# Side-chain replacements in a nanobody against a DUF4878 protein

The site on this DUF4878 domain-containing protein from Chitinophagaceae posed a problem of mixed chemistry. Aromatic and aliphatic side chains lay among acidic and basic ones, so a binder had to cover greasy surface while accommodating nearby charges. All structures and binding effects described here were computed, not measured.

Target sequence: MKKIISASFLFLFLCACNENKVSEQEPEDQKTDLNAATDFIRYALDGNYDKARKMVVPDSVNRQTIDLFEWDYRNKRSPEEKRSYRESSIHILQSRHLNDSVTILTYSNSFRNTPDSLKVVRINGQWLIDMSYRFQPKDTTRK

Starting nanobody: QVQLVESGGGLVQPGRSLRLSCAASGYVNISVYAAWYRQAPGKQRELVASIKMFGFIYYADSVKGRFTISRDNGKNTVYLQMNSLKPEDTAVYYCNVGFTDYWGQGTQVTVSS

Predicted complex (target, then binder):
């Protein structure tokens, strides 16, 4: 009666839980938009800009942007602020796929607790952080 | 393609408040970096306040405690609330977003009796 139909239907619906099992394969998904974003945020909060820089789109605007973030971190952040960043947790609030190559991630961190957005783009099979939204393929001119 | 429109400037007496807005349009997103600069006649443009990814906020010492930068990512708009205005705050205020070389036209703030 309810058990047979519910079990079968729940088992097929729990094949959607196999999609949740894909979420549980976070290490394999380190090449995903989510893992790229969370790794980038963690590197930046820890002050590891050598690694953070490798996670951004390799163009002049993105390179200049991440270099300015590193400069600010080194020259404008107090030791107490840096400790707060290192101790903070990252909370993913939403992942919105605009298309197969662009994801907007909404996140917060525990020291500020204010939602913010991060754009992640897929280039040659690799998910990278795009700190320069207007330089997407659709908008190829820099004005 | 990218436009930045500052508004909210004006002539006010010392001690009053103004709220500046910078509306960004085009394919630019303020979530990476948004800042307010100002330039008084005969002086260099100076950074007043900025807000970056991760919620990192900076204020120049001359405005700390009086000015508040904020943003609404959904509207691509950045704000500068300026309280307890002083004659020394008189300048053209400029918005910059995304660490781009695009600048707004600026909005004049004049604090005078």
């Amino acid at each position: 009666m309810k058990k047979i139909i519910s079990a079968s239907f729940l088992f097929l619906f729990l094949c959607a839980c196999n999609e949740n099992k894909v979420s549980e394969q976070e290490p394999e998904d380190q090449k995903t938009d989510l893992n790229a974003a969370t790794d980038f945020i963690r590197y930046a909060l820890d002050g590891n800009y050598d690694k953070a820089r490798k996670m951004v789109v390799p163009d002049s605007v993105n390179r200049q942007t991440i270099d300015l973030f590193e400069w600010d971190y080194r020259n404008k952040r107090s030791p107490e602020e840096k400790r707060s960043y290192r101790e903070s947790s990252i909370h993913i609030l939403q992942s919105r796929h605009l298309n197969d190559s662009v994801t907007i991630l909404t996140y917060s961190n525990s020291f500020r607790n204010t939602p913010d957005s991060l754009k992640v783009v897929r280039i040659n099979g690799q998910w990278l952080i795009d700190m320069s939204y207007r330089f997407q393929p659709k908008d190829t001119t820099r004005k | 393609q990218v436009q930045l429109v500052e508004s909210g400037g004006g002539l006010v007496q010392p001690g009053r408040s103004l709220r500046l807005s910078c509306a960004a349009s085009g394919y630019v997103n303020i979530s990476v970096y948004a800042a307010w600069y100002r330039q008084a006649p005969g002086k260099q443009r100076e950074l007043v306040a900025s807000i970056k990814m991760f919620g990192f906020i900076y204020y120049a010492d001359s405005v700390k405690g009086r000015f508040t930068i904020s943003r609404d990512n959904g509207k691509n708009t950045v704000y500068l609330q300026m309280n307890s205005l002083k004659p020394e705050d008189t300048a053209v205020y400029y918005c910059n977003v995304g660490f781009t070389d695009y600048w707004g036209q600026g909005t004049q703030v004049t604090v005078s009796s």

Numbering runs sequentially along each chain and follows no antibody scheme. Replacements always refer to the binder.

Initially, the binder's CDR2 lay against a hydrophobic patch including target Ile41, Leu45 and Phe69. CDR1 reached the target loop around Tyr133, CDR3 touched the helix bearing Leu68, and framework Arg71 and Asn73 engaged target Asp116.

## F99I + T100S

This mutant ranked lower than the starting design, which was kept. In CDR3, Phe99 had packed against target Thr65, Leu68 and Phe69, while Thr100 had no persistent partner. The mutant could not be placed reliably on the target. Losing the aromatic ring may have mattered, but the two replacements were not separated.

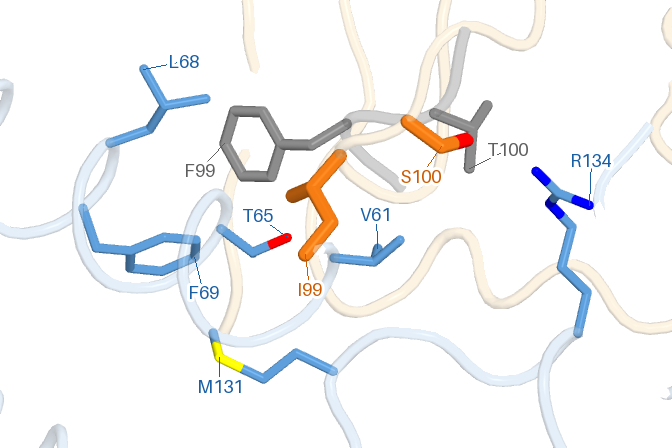
F99I + T100S overlaid on the earlier pose near target Thr65, Leu68 and Phe69, with old side chains gray, new ones orange and target residues blue. The close-ups each come from a single predicted structure, whose polar contacts are dashed; some don't hold up in repeat predictions, and the text doesn't count them.

## F54L + D101N

The pair was predicted to improve binding and became the best design so far. In CDR2, Leu54 kept phenylalanine's packing on target Phe40, Ile41 and Tyr107 and its backbone hydrogen bonds to Tyr107 and Asn109, but gave up Ala44, Leu45, Phe69 and the bond to Asp116. CDR3 Asp101 had only grazed target Lys143, and Asn101 had no lasting contact.

Elsewhere, binder Tyr27 and Asn29 gained packing on target Phe135, and binder Met53 on target Met131, while binder Gly55 lost its bond to target Arg112. A smaller hydrophobe may have let the loops settle differently, although neither replacement could be credited alone.

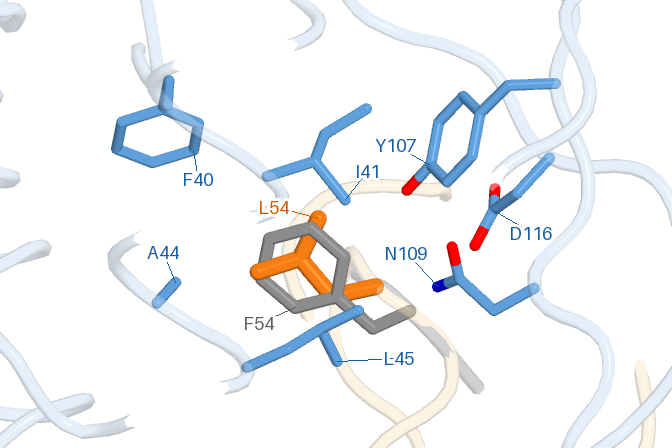
F54L among target Phe40, Ile41, Tyr107 and Asn109.

## F99G

Glycine here was predicted to be harmful and was dropped. The binder's packing on target Thr65, Leu68 and Phe69 vanished with the ring, suggesting that this helix face benefited from nonpolar cover.

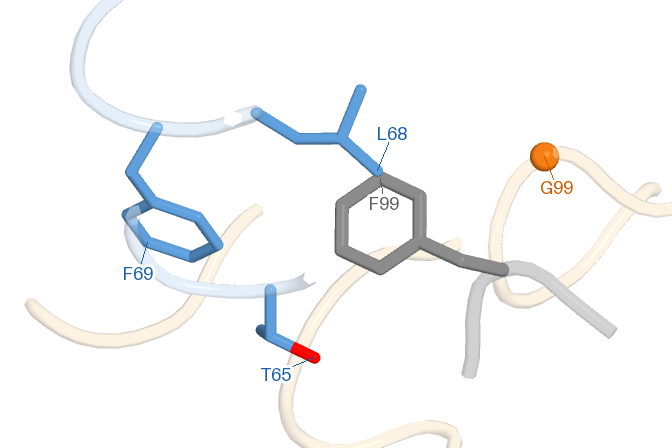
F99G beside target Thr65, Leu68 and Phe69.

## N29I + G98L

This mutant was expected to be a weaker binder and was set aside. CDR1 Asn29 had packed on target Tyr133 and Phe135 and shared a backbone hydrogen bond with Tyr133, whereas Ile29 touched only Ser132. In CDR3, Gly98 had just brushed target Tyr133, and Leu98 reached Thr65 and Leu68.

The pose shifted, and binder Tyr27, Ile57 and Phe99 lost their packing on target Phe135, Arg112 and Leu68, respectively. The added hydrophobic bulk apparently did not repay the disruption.

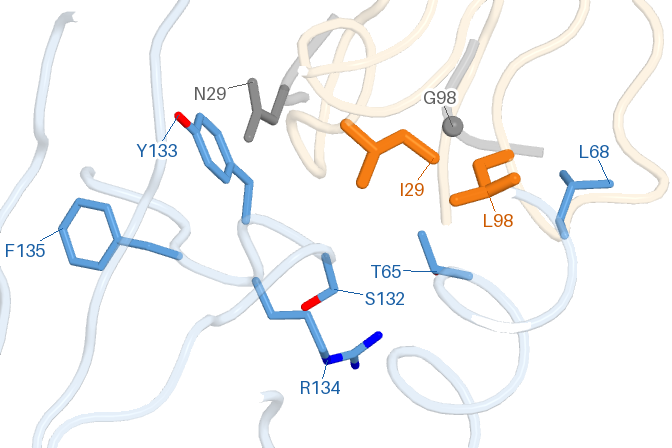
N29I + G98L with target Thr65, Leu68, Ser132, Tyr133 and Phe135.

## Y27D

The ranking was essentially unchanged, so tyrosine stayed. CDR1 Tyr27 had packed on target Phe135 and Pro137, with a backbone-to-backbone hydrogen bond to Phe135. Asp27 instead lay against target Arg134 and bonded to the Phe135 backbone, while binder Ser31 gained a bond to the backbone of target Ser117. Polar contacts seemed able to stand in for the ring.

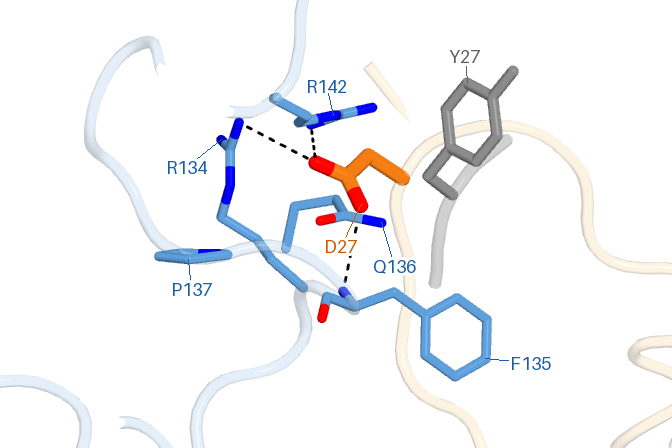
Y27D near target Arg134, Phe135 and Pro137.

## Y27G

Removing the side chain was predicted to boost binding, and glycine was carried forward. Gly27 lost the packing on target Phe135 and Pro137 but preserved the backbone bond to Phe135, and binder Gly55 regained its backbone bond to target Arg112. The main chain appeared to supply what mattered at position 27, though these contacts did not fully explain the gain.

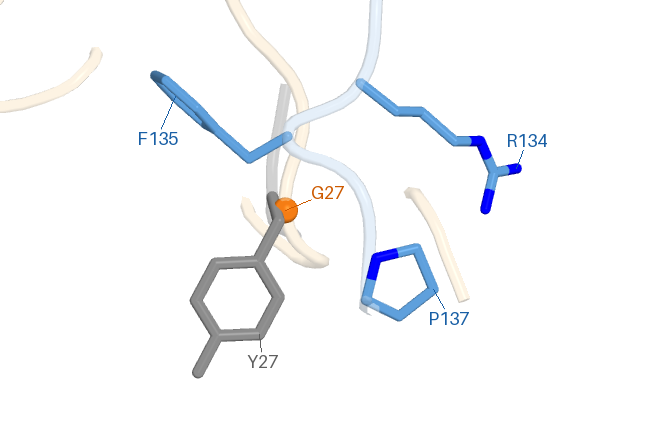
Y27G next to target Arg134, Phe135 and Pro137.

## G27E + T100S

Together these replacements were predicted to impair binding, and neither was kept. Glu27 packed on target Phe135 but lacked glycine's backbone bond, and Ser100 lost the packing that Thr100 had by then made on target Tyr133. Binder Asn29 also lost its backbone bond to Tyr133 and its contact with Phe135.

Binder Val32 gained packing on Tyr133, and binder Lys52 no longer sat near the like charge of target Arg77. The weakened backbone pairing probably outweighed both, but which replacement caused it remained unclear.

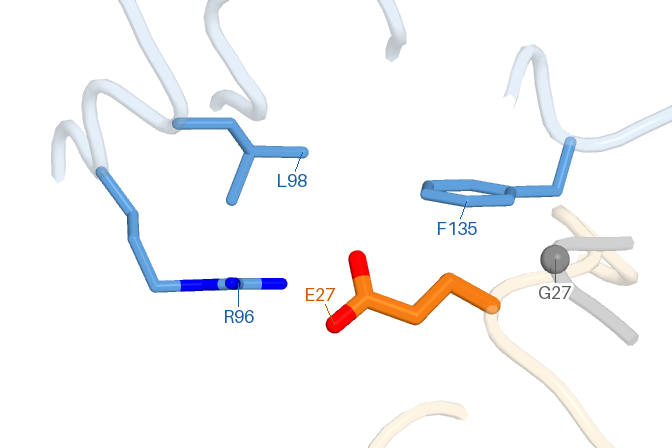
G27E with target Arg96, Leu98 and Phe135, the old binder overlaid on the new pose.

## K52W

With tryptophan, the mutant ranked higher and became the best design so far. CDR2 Lys52 had packed on target Phe69 and formed a salt bridge with Asp72, but had also sat close to the positive Arg77. Trp52 packed on target Leu68, Phe69 and Asp72. A broad, neutral ring plausibly covered the helix better and avoided repulsion, more than offsetting the lost salt bridge.

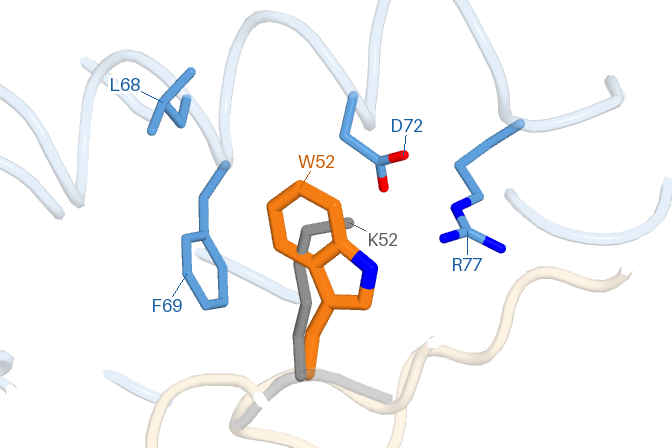
K52W among target Leu68, Phe69, Asp72 and Arg77.

## G27Y

Restoring tyrosine was predicted to be harmless but no help, so glycine remained. Tyr27 kept the backbone bond to target Phe135 and added packing on it, while binder Ser31 and Asn73 lost their packing on target Ser117. Glycine's earlier advantage did not recur with Trp52 present, suggesting that it depended on context.

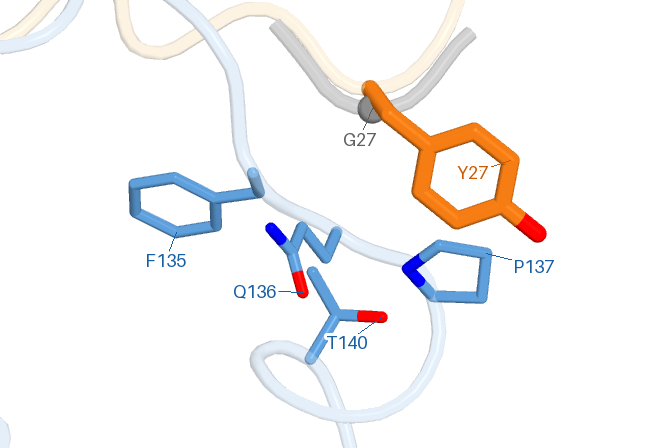
G27Y beside target Phe135, Gln136 and Pro137.

## G55K + I57M

This CDR2 mutant ranked far lower and was discarded. Gly55 had lightly touched target Tyr107, Phe111, Arg112 and Asp116. Ile57 had packed on target Arg112 and bonded through its backbone to Arg77. No dependable pose emerged for the mutant. Lysine may have crowded the loop or been repelled by Arg112, but methionine could also have contributed.

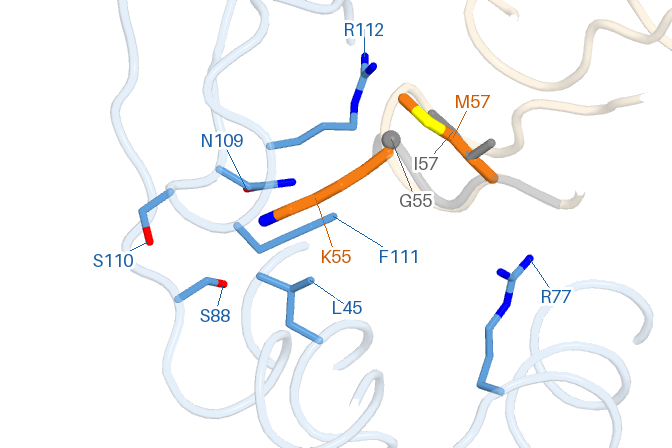
G55K + I57M overlaid on the earlier pose near target Arg77, Asn109, Phe111 and Arg112.

## L54D + I57V

The pair was predicted to diminish binding sharply and was rejected. Binder Leu54 had packed on target Phe40, Ile41 and Tyr107, and binder Ile57 on target Arg112, both also making backbone hydrogen bonds. The mutant's placement was uncertain. Burying a carboxylate among hydrophobic residues seemed the likelier cost, although valine was not tested alone.

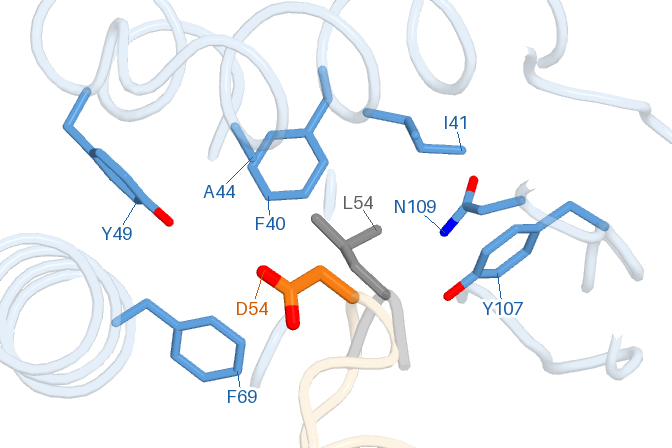
L54D overlaid on the earlier pose among target Phe40, Ile41, Phe69 and Tyr107.

## M53I

Isoleucine was predicted to be helpful, and this mutant became the best design so far. In CDR2, Ile53 packed on target Phe69, Leu118 and Met131, just as methionine had, while binder Val28 lost its contact with target Tyr133. The contacts did not explain the gain; perhaps the stiffer, branched side chain gave up less freedom on binding.

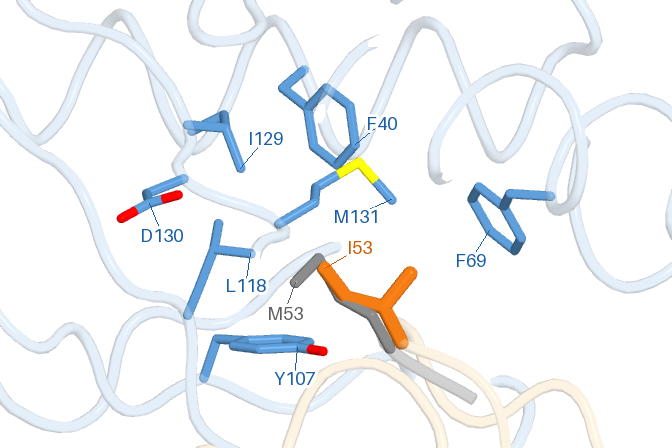
M53I among target Phe69, Leu118 and Met131.

## W52R

Arginine was expected to make a much weaker binder, so tryptophan stayed. Trp52 had covered target Thr65, Leu68, Phe69 and Asp72, whereas the mutant found no convincing pose. Lost ring packing and repulsion from target Arg77 were plausible causes. Lysine had supported a pose earlier, however, so positive charge alone was an incomplete explanation.

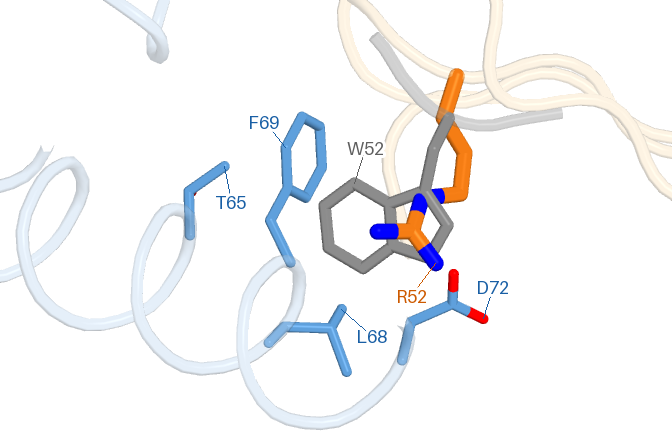
W52R beside target Thr65, Leu68, Phe69 and Asp72.

## T100M

Predicted binding hardly moved, and threonine was retained. Met100 lost threonine's packing on target Tyr133 and found no stable partner, while binder Tyr102 gained a hydrogen bond to target Arg134. The threonine contact therefore seemed dispensable, or was offset by the new bond.

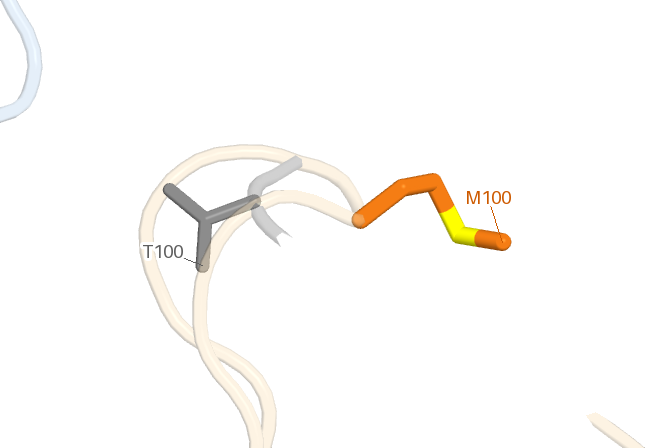
T100M with the old binder overlaid on the new pose and no target residue near enough to draw.

## L54P

Proline was predicted to be severely harmful and was not adopted. Binder Leu54 had packed on target Ile41, Phe69 and Tyr107, with backbone hydrogen bonds to Tyr107 and Asn109. The mutant could not be positioned with confidence. Proline lacks an amide hydrogen and restricts the backbone, so it probably disturbed both the bonding and the fit.

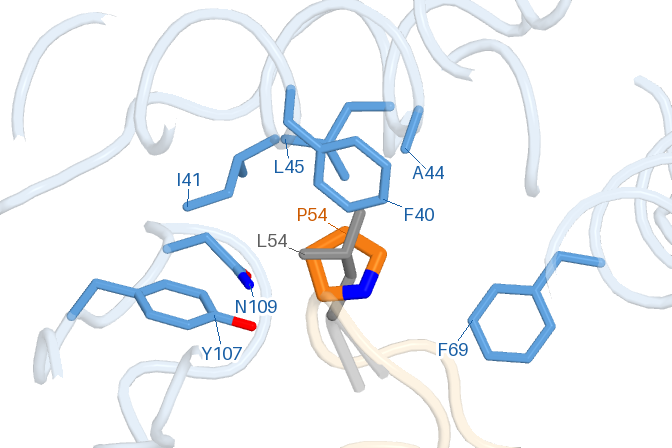
L54P among target Ile41, Phe69, Tyr107 and Asn109.

## The best design and what the target favored

The best design overall carried Y27G, K52W, M53I, F54L and D101N. It ranked far higher than the start, with a confidently predicted interface.

Final sequence: QVQLVESGGGLVQPGRSLRLSCAASGGVNISVYAAWYRQAPGKQRELVASIWILGFIYYADSVKGRFTISRDNGKNTVYLQMNSLKPEDTAVYYCNVGFTNYWGQGTQVTVSS

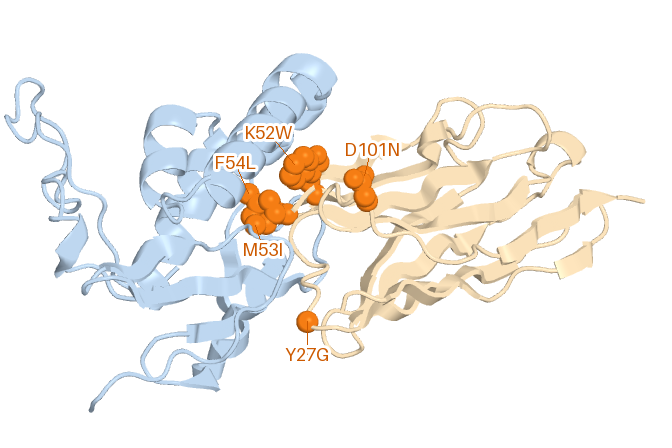
The whole final complex, with the target pale blue, the binder pale orange and side chains that differ from the start as orange spheres.

The predictions favored a hydrophobic CDR2 centered on target Phe69: a broad aromatic at binder position 52, a branched aliphatic at 53, and a hydrophobe at 54 able to hydrogen-bond through its backbone to target Tyr107 and Asn109. Binder Phe56, Arg71 and Asn73 also remained in contact but were never varied.

On either side, the predictions favored keeping binder Phe99 against target Leu68, and the backbones of binder residues 27 and 29 paired with target Phe135 and Tyr133. Position 27 needed no side chain, and position 100 tolerated methionine.

They disfavored arginine at binder position 52, proline at 54 and glycine at 99. Aspartate at 54, lysine at 55, added bulk at 29 and 98, glutamate at 27 and serine at 100 also looked best avoided, though each was seen only alongside another replacement.